A nanobody against a gammaproteobacterial nucleotidyltransferase domain protein

We start with a nanobody of 121 residues, seated against a patch of helices and loop on a nucleotidyltransferase domain-containing protein from Gammaproteobacteria.

Here is the target: MKALAIFGSTARNEREFDSDIDMIGIYEGSIIKSVNHANVSLFLYPEKVLNEKMLSGDLFALHLVKESIPIFGEETLNKIYSRFKYKDSYREEMDTSLMLAFKILNLYEELTVFNEANKKLVWSLRTFIISVSAQDQTPVFSKKLIAGYLKLLSINSESILRLINMKSMKSKLPKCILNEFKSLFDELYVKFGSKHLLANESLINDIIDGIKGLDKVSDY

And here is the starting nanobody: QVQLQESGGGLVQAGGSLRLSCAASGTIISIRPMGWYRQAPGKEREFVAAIYFGGSTKYADSVKGRFTISRDNAKNTVYLQMNSLKPEDTAVYYCAVINGDVTDTSENEYWGQGTQVTVSS

Co-folded model of the target and the binder:
């Protein structure tokens, strides 16, 4: 392992009692891996892959640049992070988040696995607001700053924060909470939607397949 | 390619009710708002009602409280329940996929062929 850092709420010194410790590791492999043990989430990246994400202005790369603290390999991390460049547009991320949220909401009553759907619905909300903040080059990543970033008519910042906290809900969300998500995303569509959405359909389809609990059985 | 088909128009006496339906088929733009517009003879097309994918609605002032728009996302169908109809509601009613501001139809790519609503006194 060439380098290791913490990021997210632990790096911000805002860790809640039972929250995960998020870590990024630079390793000598070919693919991105994630390892979860107890309350630690470790994301293992090949250096080449993370360099590519930095040059492309990827939102996860932006999060690392803004909020990671090195444990070791600081020179390696600083070299990688120095490659970061904002995209000209985060329209794809905004449109992907909107479309994913509406697709989850549209099929929500037919789902058999709610905990993943709840996580991805919250992921869509967070990613949308993060994308707007990245477009503005004033990025926010904490749930409190995300909740307060936009001034919306249909919902206040306290209620947005409550929706973000729904990611930990293991069961079906109450109907009133689903209606708040629907109203929120309708307003986001009105304020930020484009006439020709540029969504990442492959990513959306993969997430929806995972939510439905579809297993692909490999041929022998 | 999106195709929109209106139905449910007809002749009704003042004070009566009609329900319009708009079925969408083909390659659907699944998260765009849909709505109803109307055009009376000699007048410009005007906004009536819109519904967003999440269920939020917008109405022209002239129809508030009398008309109700609703949406069945599973059937890709939008409905307009028209109650307490008046002779001034007489028009051809068009279903549309809405791009942007409901009052600016210049960007709307998909329209139905229209259904006639006639309200007699």
């Amino acid at each position: 392992m060439k380098a290791l850092a913490i990021f997210g709420s632990t790096a911000r010194n805002e860790r809640e009692f039972d929250s995960d410790i998020d870590m990024i590791g630079i390793y000598e492999g070919s693919i991105i891996k994630s390892v979860n043990h107890a309350n630690v989430s470790l994301f293992l990246y090949p250096e080449k892959v993370l360099n590519e994400k930095m040059l492309s202005g990827d939102l996860f790369a932006l999060h690392l640049v803004k909020e990671s603290i090195p444990i070791f390999g600081e020179e390696t991390l600083n070299k990688i992070y120095s490659r970061f460049k904002y995209k000209d547009s985060y329209r794809e991320e905004m449109d992907t988040s909107l479309m994913l949220a509406f697709k989850i909401l549209n099929l929500y009553e037919e789902l058999t696995v709610f905990n993943e759907a709840n996580k991805k619905l919250v992921w869509s909300l967070r990613t949308f607001i993060i994308s707007v903040s990245a477009q503005d080059q004033t990025p926010v990543f904490s749930k409190k700053l995300i909740a307060g970033y936009l001034k919306l008519l249909s919902i206040n910042s306290e209620s947005i924060l409550r929706l973000i906290n729904m990611k930990s809900m293991k069961s079906k969300l109450p109907k009133c909470i689903l209606n708040e998500f629907k109203s929120l995303f309708d307003e986001l569509y009105v304020k930020f939607g484009s006439k020709h959405l540029l969504a990442n359909e492959s990513l959306i389809n993969d997430i929806i397949d995972g939510i439905k609990g579809l297993d692909k059985v490999s041929d022998y | 390619q999106v195709q929109l088909q209106e139905s449910g128009g007809g002749l009704v006496q003042a004070g009566g009710s009609l329900r319009l339906s708009c079925a969408a088929s083909g390659t659907i733009i699944s998260i765009r708002p849909m709505g109803w517009y109307r055009q009376a003879p000699g007048k410009e097309r005007e906004f009536v009602a819109a519904i967003y994918f999440g269920g939020s609605t917008k109405y022209a002032d002239s129809v508030k409280g009398r008309f109700t728009i609703s949406r069945d996302n599973a059937k890709n169908t939008v409905y307009l329940q028209m109650n307490s109809l008046k002779p001034e509601d007489t028009a051809v009613y068009y279903c549309a996929v809405i791009n942007g501001d409901v009052t600016d139809t210049s960007e709307n790519e998909y329209w139905g062929q229209g259904t006639q609503v006639t309200v007699s006194s």

Everything here is computed rather than measured: the structures are predictions, and each mutation's effect is inferred from the predicted interface. Numbering runs sequentially along each chain, with no antibody scheme.

All three binding loops take part. In CDR1, I31 lies against target M99, F102, Y189 and L197, and P33 rests on Y189. In CDR2, Y52 covers target D186, Y189 and V190, F53 meets F102 and N106, and G54, G55 and S56 hydrogen bond to D186. In CDR3, N99 and E107 reach target K195, with E107 forming a salt bridge. We compare each variant with the reference, the best design so far.

We begin with G54->E/E107->D. The predicted effect on binding, judged against the starting design, is a large reduction. The variant cannot be placed reliably on the target, so we reason from the old contacts. The backbone of G54 bonds to target D186, and glutamate would bring a negative charge beside that carboxylate. Aspartate at 107 keeps its charge but has less reach toward target K195. Either could be responsible.

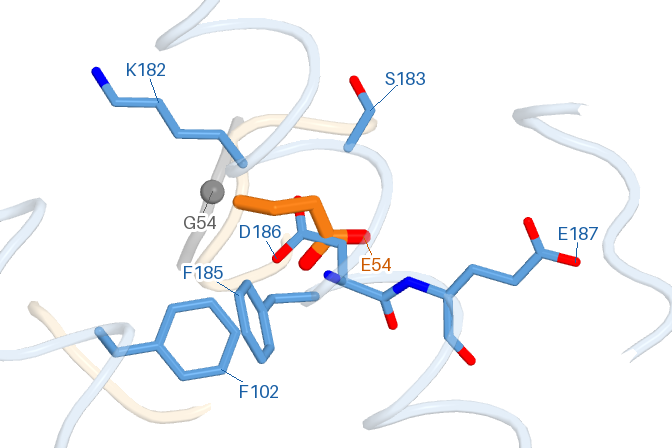
G54->E laid onto the earlier design's pose near target K182, S183 and D186, with the old side chain gray, the new one orange and target residues blue. Here and below, any dashes link polar atoms that lie close in one sampled model; the description keeps to bonds found in a majority of the models.

Next comes I98->V/D101->E, which is predicted to stabilize the complex. Neither CDR3 position touches the target steadily, before or after, so the contacts do not explain the gain. Both changes are conservative, and perhaps they adjust how the loop sits. We carry both into the new reference.

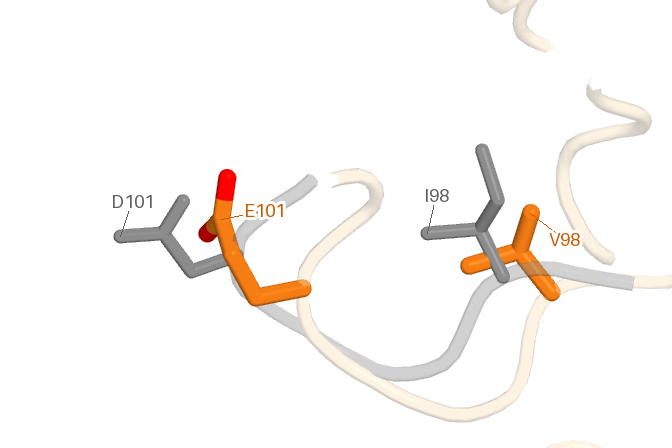
I98->V/D101->E, with no target residue close enough to be drawn.

Variant G55->S/S56->H behaves in the prediction as a severely compromised binder, with no dependable placement. In the reference, both backbones bond to target D186, as does the serine hydroxyl. Replacing glycine may restrict the turn, while histidine trades that small hydroxyl for a bulky ring. We cannot tell which matters more.

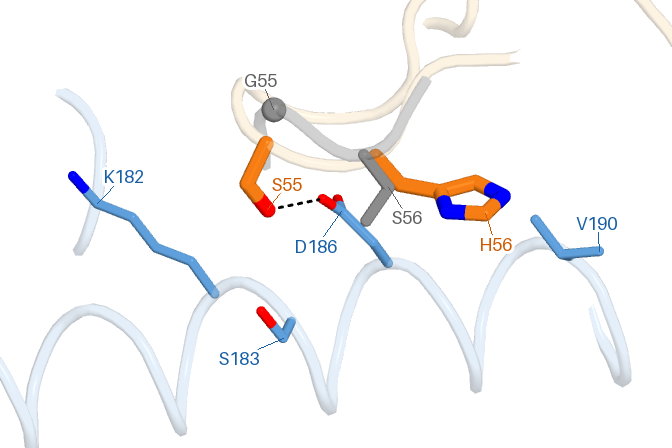
G55->S/S56->H with target K182, S183, D186 and V190.

With F53->L/E107->Q, the computed effect on binding is a steep drop, and the docking becomes uncertain. F53 lies against target F102 and N106, where leucine would offer a smaller, nonaromatic surface. Glutamine at 107 gives up the charge that pairs with target K195. This variant does not separate the two effects.

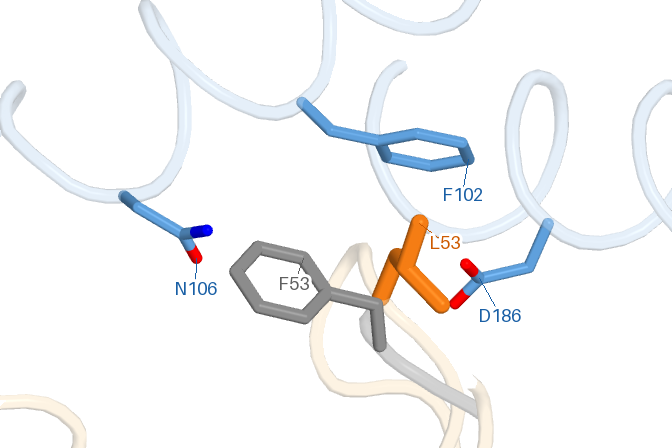
F53->L with target F102, N106 and D186.

Y52->K/E107->V is predicted to destabilize the complex greatly, leaving no trustworthy arrangement. In the reference, Y52 spreads over target D186 and V190. Lysine might seem a good partner for the aspartate, but a flexible chain is probably a poor substitute for a flat ring. Valine at 107 also removes the salt bridge to K195, so the blame is unresolved.

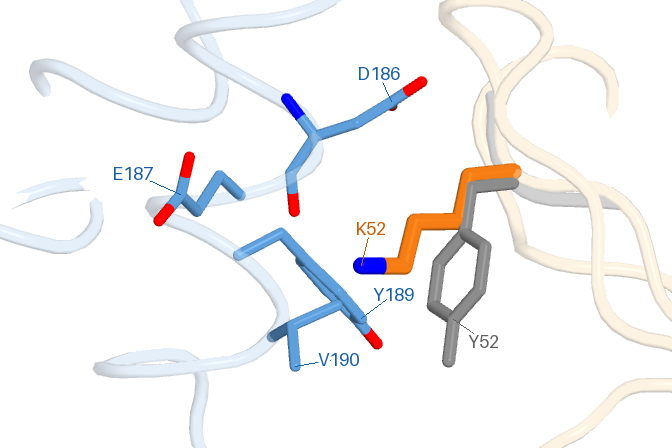
Y52->K laid onto the earlier design's pose, with target D186, Y189 and V190.

Variant I31->L is modelled as a far weaker binder, and it finds no settled position. I31 fits among target M99, F102, Y189 and L197, a largely hydrophobic group. Leucine has the same size and similar hydrophobicity but branches one carbon farther out. The likely lesson is that shape matters here, either for packing or for the conformation of CDR1.

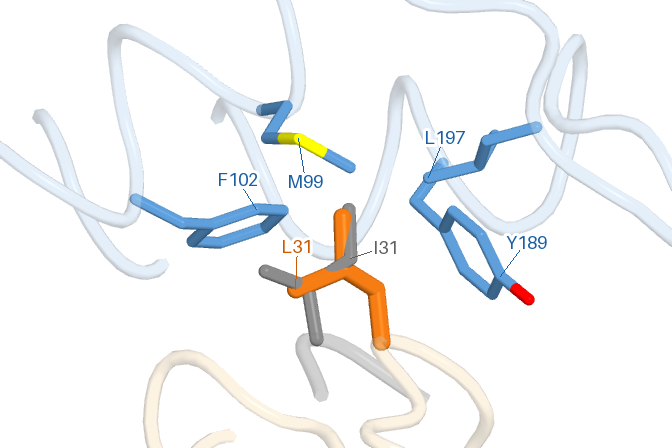
I31->L with target M99, F102, Y189 and L197.

The expected effect of R32->H/P33->V on binding is a large loss, again without a reliable placement. In the current reference, R32 hydrogen bonds to the backbone of target K195, and P33 rests on Y189. Histidine may be too short to reach that backbone, and valine replaces the proline ring with a branched side chain. Both are plausible costs.

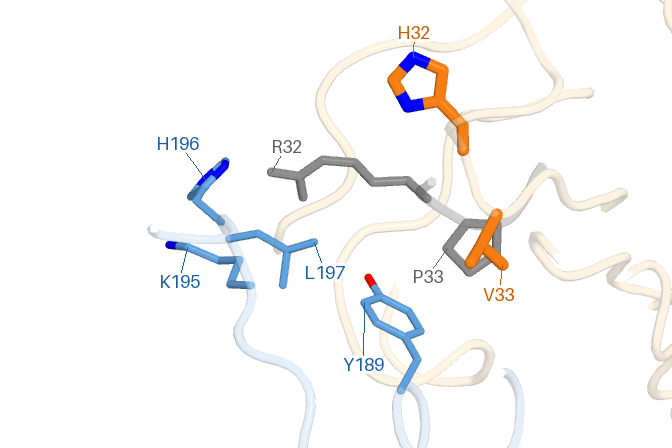
R32->H/P33->V with target Y189, K195 and L197.

Now take P33->A by itself, which strongly destabilizes the modelled complex. Alanine still touches target Y189, but its surroundings rearrange. Binder F53 gains contact with target L105 and a backbone hydrogen bond to D186, and V98 gains a backbone hydrogen bond to Y189. Meanwhile I31 loses its contacts with Y189 and L197. The new contacts apparently do not make up for the disturbance, and the reference keeps its proline.

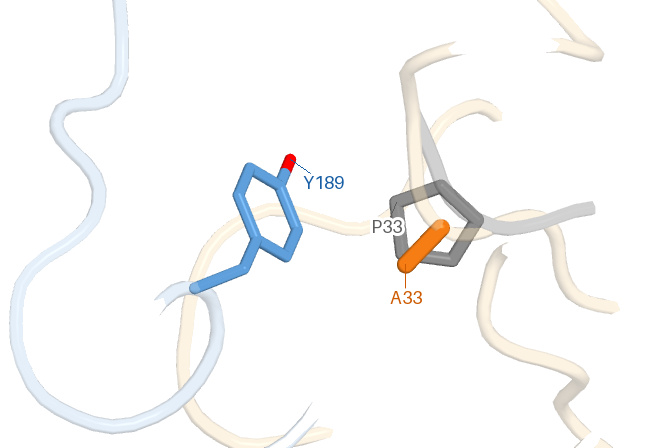
P33->A with target Y189.

Variant P33->A/F53->L is predicted to be an improved binder. A33 now both touches target Y189 and hydrogen bonds to it through its backbone; alanine has an amide hydrogen to donate, which proline lacks. L53 keeps the contact with F102, exchanges N106 for Y189, and makes a backbone bond to D186. In CDR3, V98 bonds to Y189, N99 reaches target S194 and E109 reaches K195, although in CDR1, I31 lets go of F102, Y189 and L197.

Notice that each mutation has already appeared in a much poorer variant. Since alanine alone does badly on this same reference, leucine is what makes the difference, perhaps by leaving room for A33 to settle against Y189. This pair joins the reference.

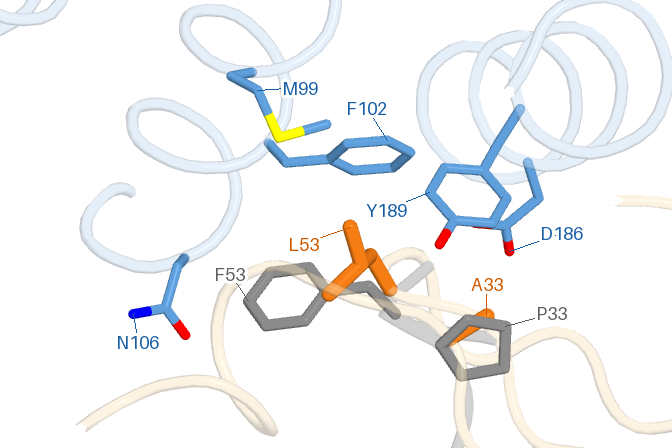
P33->A/F53->L with target M99, F102, N106, D186 and Y189.

For R32->F/A33->T, the computed effect on binding is a sharp reduction, with no clear docking. R32 only grazes target Y189, S194 and K195 in this reference, but phenylalanine removes any chance of side-chain hydrogen bonding there. Threonine adds a branch just where A33 lies against Y189, and may crowd the backbone bond. Neither change is isolated.

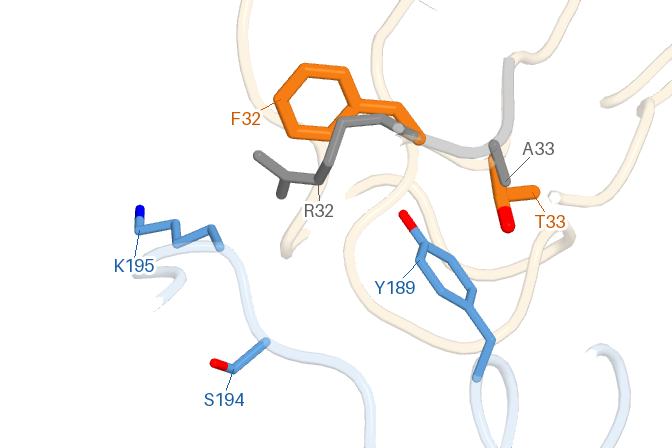
R32->F/A33->T laid onto the earlier design's pose, with target Y189, S194 and K195.

G55->S/S56->I is expected to destabilize the complex severely, and its position on the target is unresolved. Isoleucine cannot supply the side-chain hydrogen bond that S56 makes to target D186, and it puts a hydrocarbon beside a charge. But G55->S is present here as in the histidine variant, so the lost glycine could account for both results.

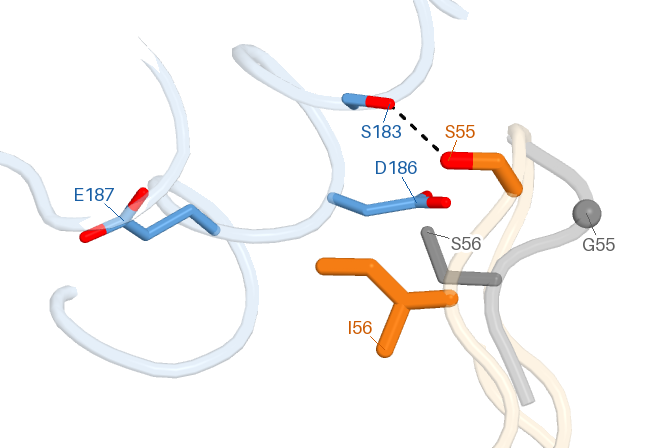
G55->S/S56->I with target S183, D186 and E187.

Variant S56->T comes out as a better predicted binder. Threonine keeps serine's backbone bond, side-chain bond and close contact with target D186. With the same contacts on both sides, the reason is not evident, though the added methyl may help hold the hydroxyl in position. T56 goes into the reference.

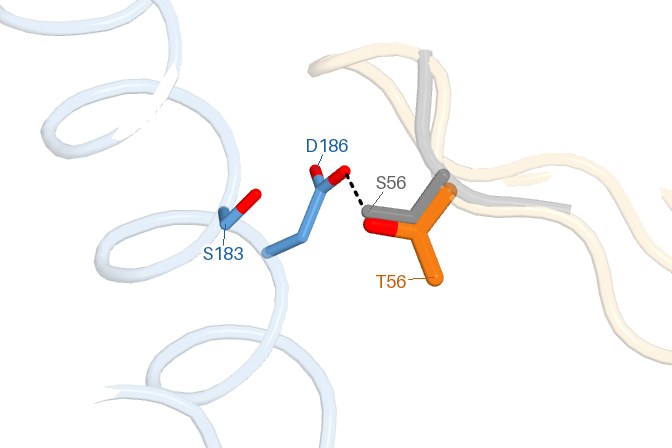
S56->T with target S183 and D186.

The predicted effect of V98->N on binding is a large decrease. The backbone bond from position 98 to target Y189 disappears, and asparagine makes no steady contact in its place. CDR1 suffers too: A33 loses its bond to Y189, and R32 loses both a bond to the backbone of target S194 and contact with L197. Asparagine has the same backbone groups as valine, so I would infer that a branched hydrophobic side chain helps hold these loops in place.

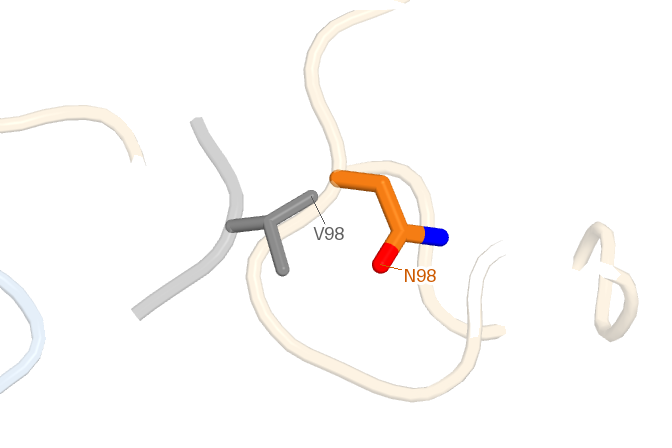
V98->N, with no target residue close enough to be drawn.

L53->F, which restores the original residue, greatly destabilizes the computed complex. Phenylalanine keeps target F102 and the backbone bond to D186, and reaches L105 and N106, but gives up Y189. Binder R32 picks up contact with Y189, yet loses its bond to S194; A33 loses its bond to Y189, and E101 its contact with target V190. As with P33->A alone, phenylalanine at 53 combines poorly with alanine at 33, possibly because the larger ring shifts how the nanobody sits.

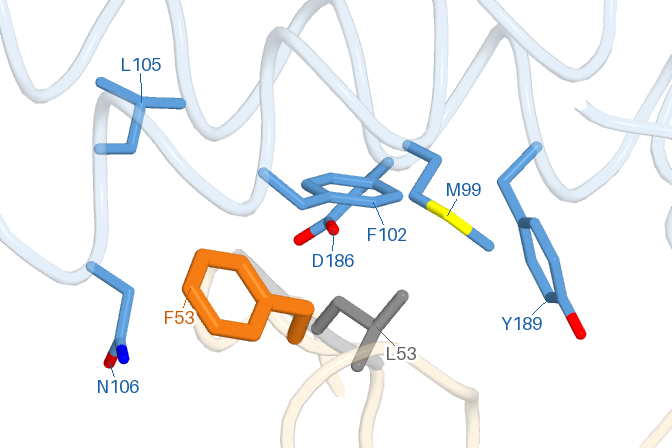
L53->F with target F102, L105, N106, D186 and Y189.

The best design overall is therefore the one carrying P33->A/F53->L/S56->T/I98->V/D101->E. It is predicted to bind far better than the start, and its interface is modelled with confidence.

Here is its sequence: QVQLQESGGGLVQAGGSLRLSCAASGTIISIRAMGWYRQAPGKEREFVAAIYLGGTTKYADSVKGRFTISRDNAKNTVYLQMNSLKPEDTAVYYCAVVNGEVTDTSENEYWGQGTQVTVSS

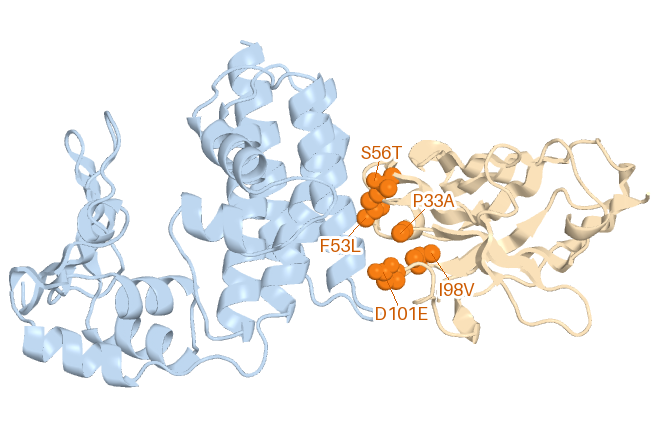
The final complex, with the target pale blue, the binder pale orange and the side chains that differ from the start as orange spheres.

So what does this target want from a binder? The predictions favor a compact CDR2 turn around target D186, with backbone hydrogen bonds from binder residues 53 through 56 and a small hydroxyl side chain at 56, preferably threonine. They favor keeping G54 and G55, although those were changed only alongside other mutations.

Around target Y189, they favor alanine at binder position 33 together with leucine at 53, which also meets target F102. Binder Y52 lays an aromatic ring over D186, Y189 and V190, valine at 98 supports a backbone bond to Y189, and E101 pairs its backbone with that of V190. At the target loop, the long polar side chain of R32 suits the backbone of S194 and K195, while N99 and E107 lie against K195. Keeping E107 is prudent, but it was never mutated alone, and its salt bridge is absent from the final model.

The predictions argue against phenylalanine at 53 once 33 is alanine, against asparagine at 98, and against leucine at 31, at least in the earlier arrangement. More tentatively, they argue against added bulk or negative charge in the CDR2 turn. Above all, they favor judging neighboring loops together, because the value of one side chain here depends on the others.